Interviewer: What chemical problem does this site pose?

Designer: The target, an archaeal PAS domain-containing protein, mixes greasy and charged side chains across helices, strands and loops. A nanobody must cover the first kind without stranding the second away from water. Every structure and binding outcome here is computed, and none is measured.

Interviewer: The target sequence is: MAKQESKTQHEELIKGVYEQLKEVLEESKQAIYIYYDDTHKICNQRFASLLGYKSVEEWSAVNKPFTEAFVNDESQEILVTTYRNAMEDKIGSDIEVSWKKKTGESVRTKVIMVPISHNGELLALHFISKI

The starting nanobody, numbered sequentially rather than by an antibody scheme, is: QVQLVESGGGLVQPGGSLRLSCAASGFRFRFSDFTWVRQAPGKGPEWIATIYPFGYAKYADSTKGRFTISRDNAKNTLYLQMTSLKPEDTALYYCAFPGKGSEPSLGGAYRGPGTQVTVSS

This is the structural model for those sequences.
């Protein structure tokens, strides 16, 4: 119904973004994720594994607010404000983020945000490496 | 062009609940921070809550635990769920783009006309 229609529209967007970025996602030595909203996000297997998820699908299926699900309290504000600024200014940026793994353990990483376009939609690639 | 229109206000008894909506138009909704602000007669504006991309939210101490801000990016709509309402919650509630620096914009930013909430016996 309304959720199903919204899901279908954004699923097509995410599939298109995956096809545009397929080579980067599959071949990068870094963990990568892309966020559109809490129910429409993609990553490569390296990122899913970094956070302790068995697969990209398992990670993508988490339907909680992103910061609540994946980001430790001390890093939530810097992540969201850096994302907002990067998207508004179309400028790449880097920060450090403490992530919450599926198990509850933490992992601290560098995050490099790179704004990209797909069919007039602006998104950010997030390149992730352990510190 | 961003346009913000609030709805869902009304008269409610103490202890009651209301859900306010803010319908927005424009492509920048998904990237933007949004804020709820209230203003009671004869008082200055009071920041209530801000929601960021990724669903991160911050709340004023006066309403923390009773009010919940949320967003639906597919519908370009911002919400404020209010519970346990008190007479002191009586005010004009409006949504706004906050300026840089996290403070609500009080005069020059995009804001809606507001929706009146009156909590009275």
């Amino acid at each position: 119904m309304a959720k199903q229609e919204s899901k279908t529209q954004h699923e097509e967007l995410i599939k298109g973004v995956y096809e545009q970025l397929k080579e980067v996602l599959e071949e990068s030595k870094q963990a990568i994720y892309i966020y559109y909203d809490d129910t429409h996000k993609i990553c490569n297997q390296r990122f899913a594994s970094l956070l302790g998820y068995k697969s990209v699908e398992e990670w993508s299926a988490v339907n909680k607010p992103f910061t609540e699900a994946f980001v430790n309290d001390e890093s939530q504000e810097i992540l969201v404000t850096t994302y907002r600024n990067a998207m508004e200014d179309k400028i790449g940026s880097d920060i450090e983020v403490s992530w919450k793994k599926k198990t509850g353990e933490s992992v601290r990483t560098k995050v490099i945000m790179v704004p990209i376009s797909h069919n007039g939609e602006l998104l950010a690639l997030h390149f992730i490496s352990k510190i | 062009q961003v346009q913000l229109v609030e709805s869902g206000g009304g008269l409610v008894q103490p202890g009651g609940s209301l859900r306010l909506s803010c319908a927005a138009s424009g492509f920048r909704f998904r990237f933007s921070d949004f804020t709820w602000v209230r203003q009671a007669p004869g008082k200055g504006p009071e920041w209530i809550a801000t929601i960021y991309p990724f669903g991160y939210a911050k709340y004023a101490d006066s309403t923390k635990g009773r009010f919940t801000i949320s967003r639906d990016n597919a519908k370009n709509t911002l919400y404020l769920q209010m519970t346990s309402l008190k007479p002191e919650d009586t005010a004009l509630y409006y949504c706004a783009f906050p300026g840089k620096g996290s403070e609500p914009s009080l005069g020059g930013a995009y804001r809606g006309p507001g929706t009146q909430v009156t909590v009275s016996s």

Each round is compared with the best design so far, the reference. How would the binder substitutions Y56→L in CDR2 and S105→G in CDR3 change engagement?

Designer: The start has no reliable pose, so its contacts are unknown. The pair weakens predicted engagement, and the pose stays uncertain.

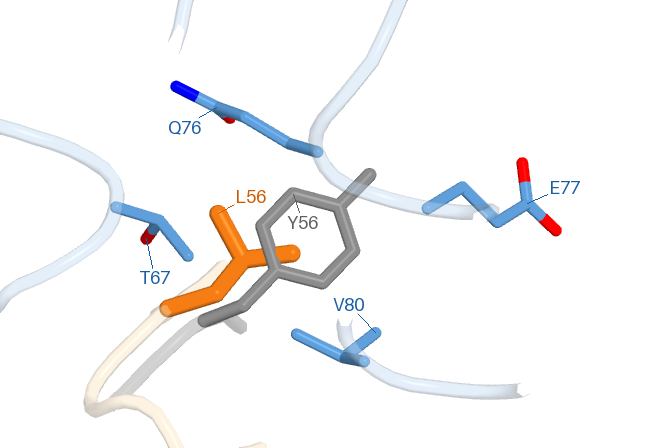
Binder Y56→L near target T67, Q76, E77 and V80, with the old side chain gray, the new one orange and target residues blue. Throughout, dashed lines are the polar contacts of just the one model drawn; only those that persist from model to model count as bonds in the text.

Interviewer: Is Y56→L favourable alone?

Designer: No, it is predicted to be unfavourable. Leucine gives up the ring and hydroxyl, but no dependable contacts show whether that is why.

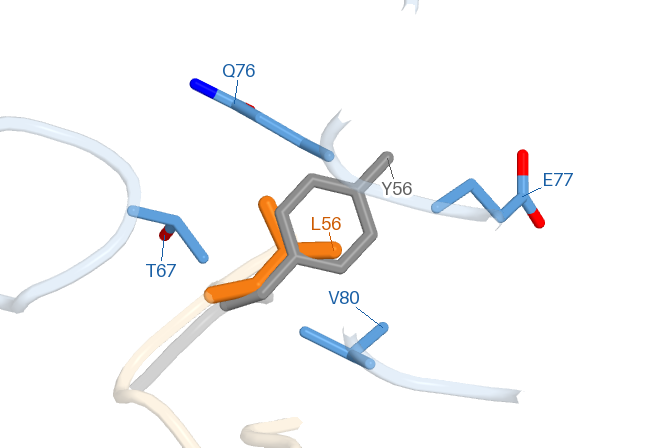
Binder Y56→L alone, near target T67, Q76, E77 and V80.

Interviewer: Would F54→S with K58→A, both in CDR2, be a step backward?

Designer: Yes, predicted binding worsens. An aromatic ring and a charge go together, and with the pose unresolved I cannot blame either.

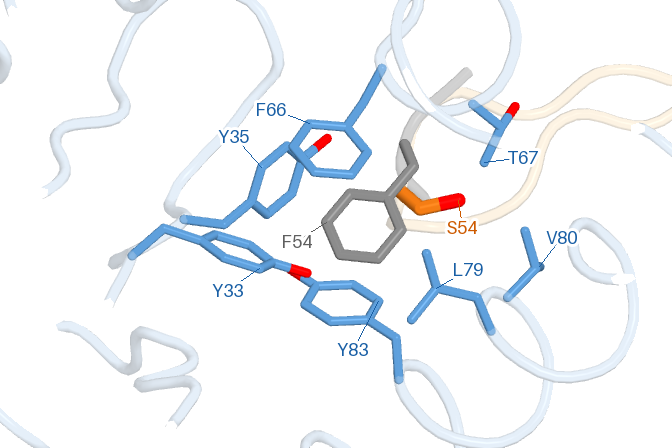
Binder F54→S near target Y35, F66, V80 and Y83.

Interviewer: How does Y56→T with K58→H compare with the reference?

Designer: It falls short in predicted affinity, again with no trustworthy pose to explain it.

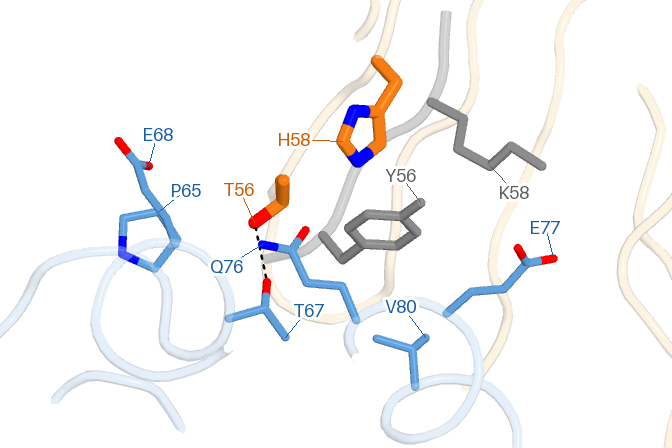
Binder Y56→T and K58→H near target T67, Q76, E77 and V80.

Interviewer: What would Y52→H in CDR2 and K100→R in CDR3 do to engagement?

Designer: They weaken it in the model. The binder's placement remains unclear, and their effects cannot be separated.

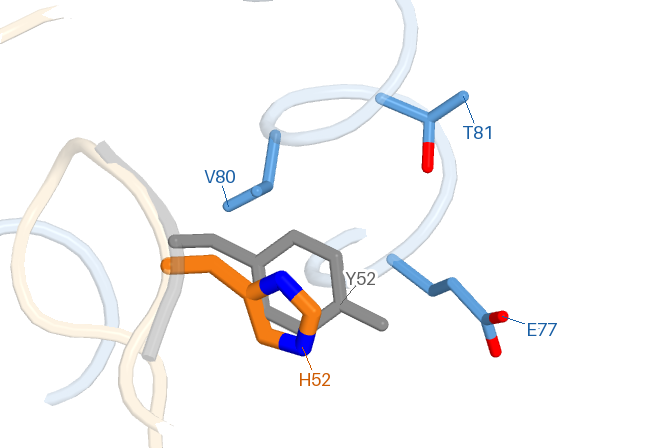
Binder Y52→H near target E77, V80 and T81.

Interviewer: Is Y56→Q a favourable change?

Designer: No, the prediction is unfavourable, still without a settled pose. In this background, neither a polar amide nor leucine matches tyrosine.

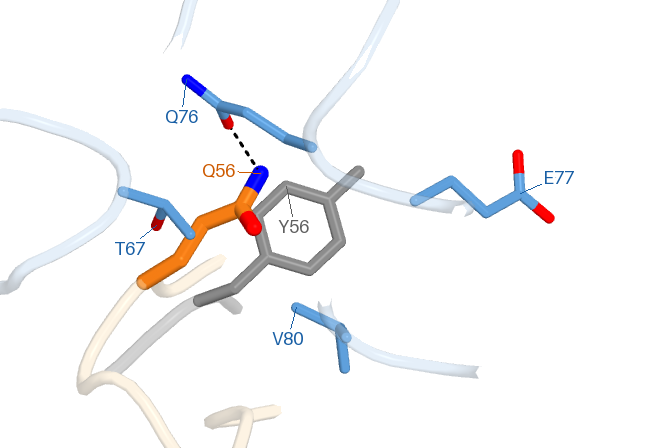
Binder Y56→Q near target T67, Q76, E77 and V80.

Interviewer: Would F54→L set the binder back?

Designer: No, it is a large predicted step forward and becomes the reference. A confident pose appears, with binder L54 nestled against target Y35, F66, V80 and Y83 and its backbone hydrogen-bonded to that of target T67. This hydrophobic pocket probably accommodates branched leucine better than a broad, rigid ring, letting the backbones meet.

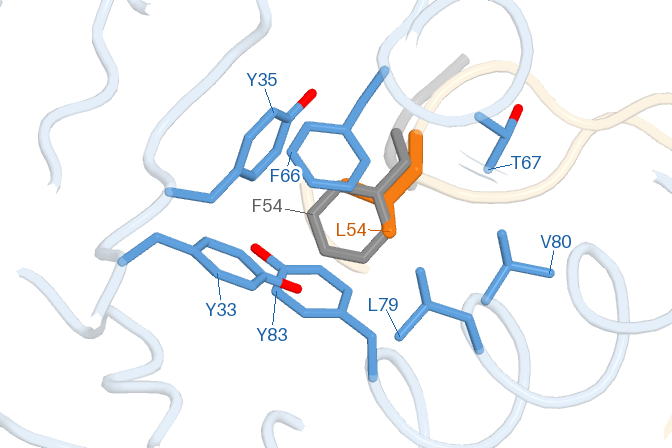
Binder F54→L near target Y35, F66, T67, V80 and Y83.

Interviewer: How does D33→W in CDR1 with L54→K compare with that reference?

Designer: Binder D33 lies against target R84 in a salt bridge, while L54 fills the pocket. The variant falls far short in predicted affinity and loses its reliable pose. Burying lysine's charge could be responsible, as could trading the bridge for a bulky ring.

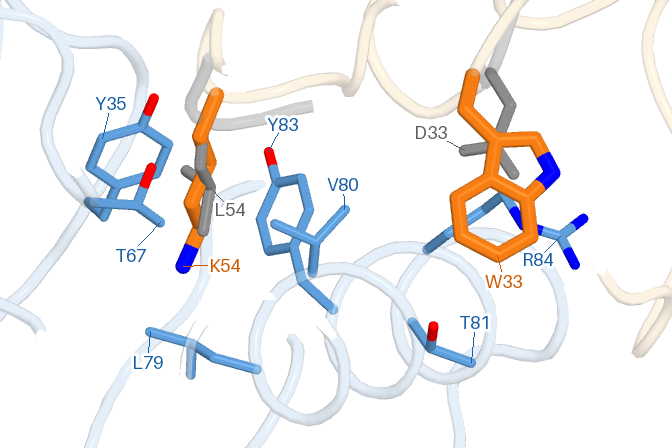
Binder L54→K and D33→W near target Y35, V80, Y83 and R84.

Interviewer: How would S102→D in CDR3 change engagement?

Designer: Binder S102 only grazes target R84. Predicted engagement is essentially unchanged, so the reference stays. The aspartate finds no lasting partner, which may explain the indifference, although binder R30 gains a hydrogen bond to target Y83.

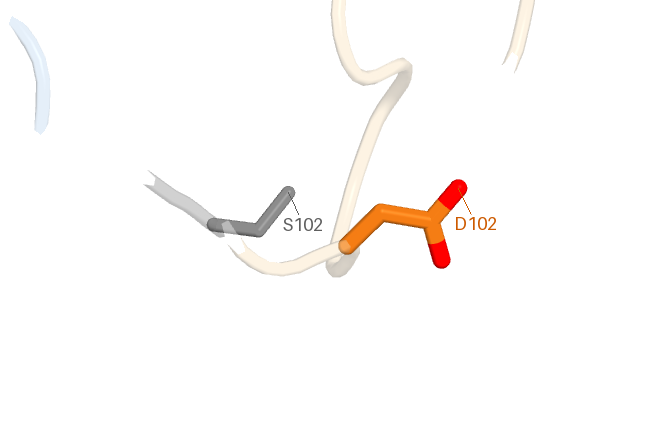
Binder S102→D, with the old binder laid onto the new pose and no target residue close enough to draw.

Interviewer: Is K100→R favourable by itself?

Designer: Binder K100 brushes target E88 and D89. The substitution is predicted to be neutral and is not kept. Arginine forms a salt bridge with D89, and the bond from binder R30 to target Y83 appears again. Perhaps the bridge only repays the cost of shedding water.

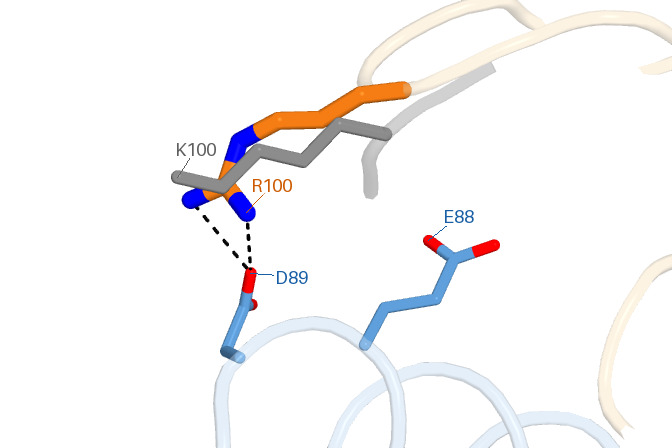
Binder K100→R near target E88 and D89.

Interviewer: Would F31→I in CDR1 with Y56→L be a step backward?

Designer: Binder F31 rests on target Y83, M87 and L122, and binder Y56 on target Q76, E77 and V80. The pair is a predicted step forward and becomes the reference.

I31 keeps Y83 and M87, while L56 keeps Q76 and V80 and adds a backbone hydrogen bond to target T67. Binder R30 and N73 gain hydrogen bonds to target Y83 and D37 respectively, though binder D33, Y52 and P53 lose some packing. Smaller side chains may let the loops settle differently. Y56→L hurt the starting design, so either its effect depends on context or F31→I outweighs it.

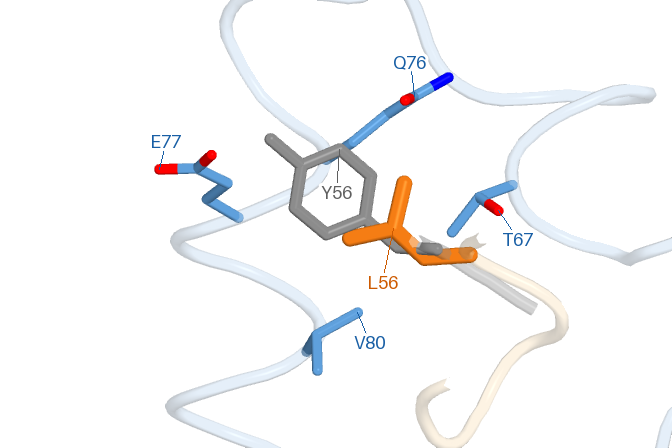
Binder Y56→L near target T67, Q76, E77 and V80.

Interviewer: How does G55→L in CDR2 compare with the reference?

Designer: Binder G55 lightly touches target D38, P65 and T67. The variant falls far short in predicted affinity. Leucine presses against D38 and P65, and binder D33 regains packing on target R84, but binder L54 loses its hydrogen bonds to T67 and binder I31 leaves target Y83. Glycine's small size or backbone freedom probably permits the close approach.

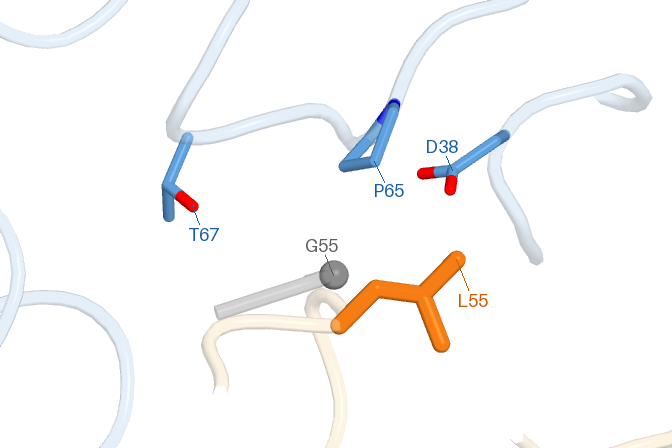
Binder G55→L near target D38, P65 and T67.

Interviewer: What would K58→E do to engagement?

Designer: Binder K58 forms a salt bridge with target E77. Reversing the charge weakens predicted engagement. Glutamate holds no steady contact, plausibly because the attraction is gone and the two acids repel.

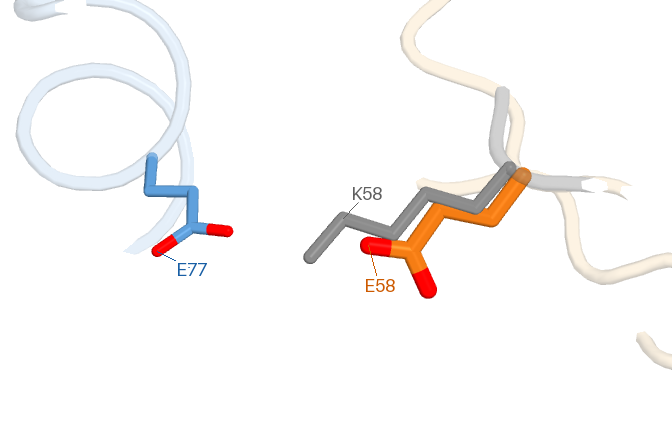
Binder K58→E near target E77.

Interviewer: Is D33→S favourable?

Designer: Binder D33 still bridges to target R84. The substitution is predicted to be favourable and is carried forward. Serine scarcely reaches R84, but binder P53 now packs there, binder R30 hydrogen-bonds to target Y36, and binder K100 leans on target E88. A small neutral residue may let these contacts form, outweighing the lost bridge.

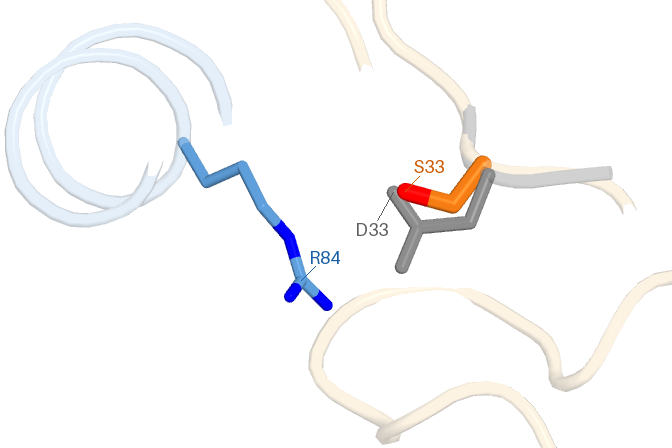
Binder D33→S near target R84.

Interviewer: Would R30→F in CDR1 be a step backward?

Designer: Binder R30 hydrogen-bonds to the backbones of target Y36 and L122 and to the side chains of Y36 and Y83. It also lies against target Y36 and D37 and pairs with E121. Predicted binding worsens greatly with the substitution. Phenylalanine touches only target M87, and binder P53 slips off target R84. New packing by binder L56 and N73 apparently cannot replace a polar network that a plain ring is unable to form.

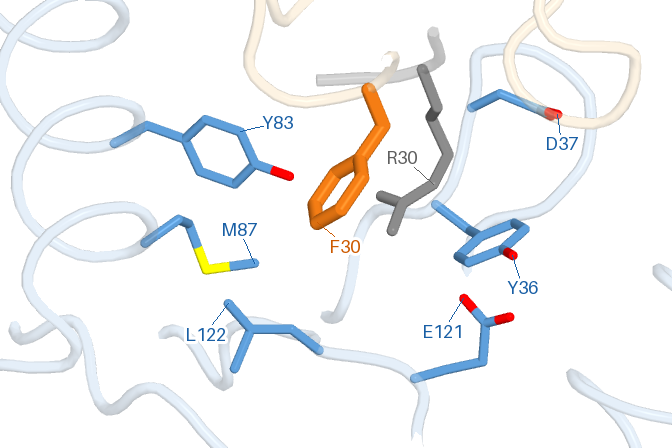
Binder R30→F near target Y36, D37, Y83, M87, E121 and L122.

Interviewer: Which design ranks best overall?

Designer: The one carrying F31→I, D33→S, F54→L and Y56→L, which has a confident interface and is predicted to bind far better than the start: QVQLVESGGGLVQPGGSLRLSCAASGFRFRISSFTWVRQAPGKGPEWIATIYPLGLAKYADSTKGRFTISRDNAKNTLYLQMTSLKPEDTALYYCAFPGKGSEPSLGGAYRGPGTQVTVSS

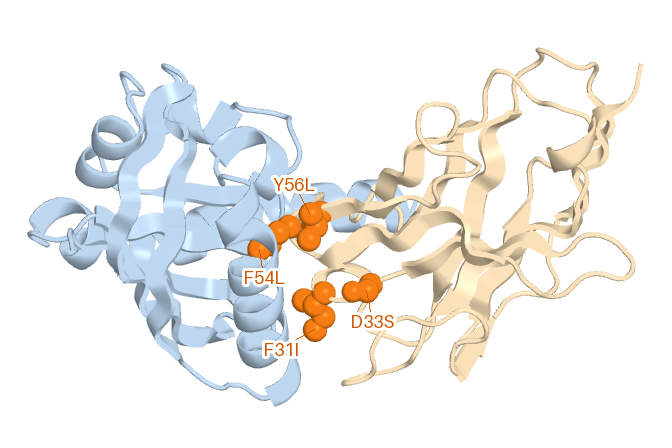
The final complex, with the target pale blue, the binder pale orange and side chains that differ from the start as orange spheres.

Interviewer: What does this target want from a binder?

Designer: In CDR2, the predictions favour leucine at 54 for the target's hydrophobic pocket, glycine at 55 beside the backbone pairing with target T67, and lysine at 58 opposite target E77. In CDR1, they favour arginine at 30 for its polar network and a small serine at 33. Aliphatic residues at binder 31 and 56 are supported only as a pair. CDR3 adds contacts with target R84 and E88, including a salt bridge from binder E103 to R84.

They argue against phenylalanine at binder 30 or 54, bulk at 55 and an acid at 58. Salt bridges need judging individually, since here one appears useful, one makes little difference and one is better given up.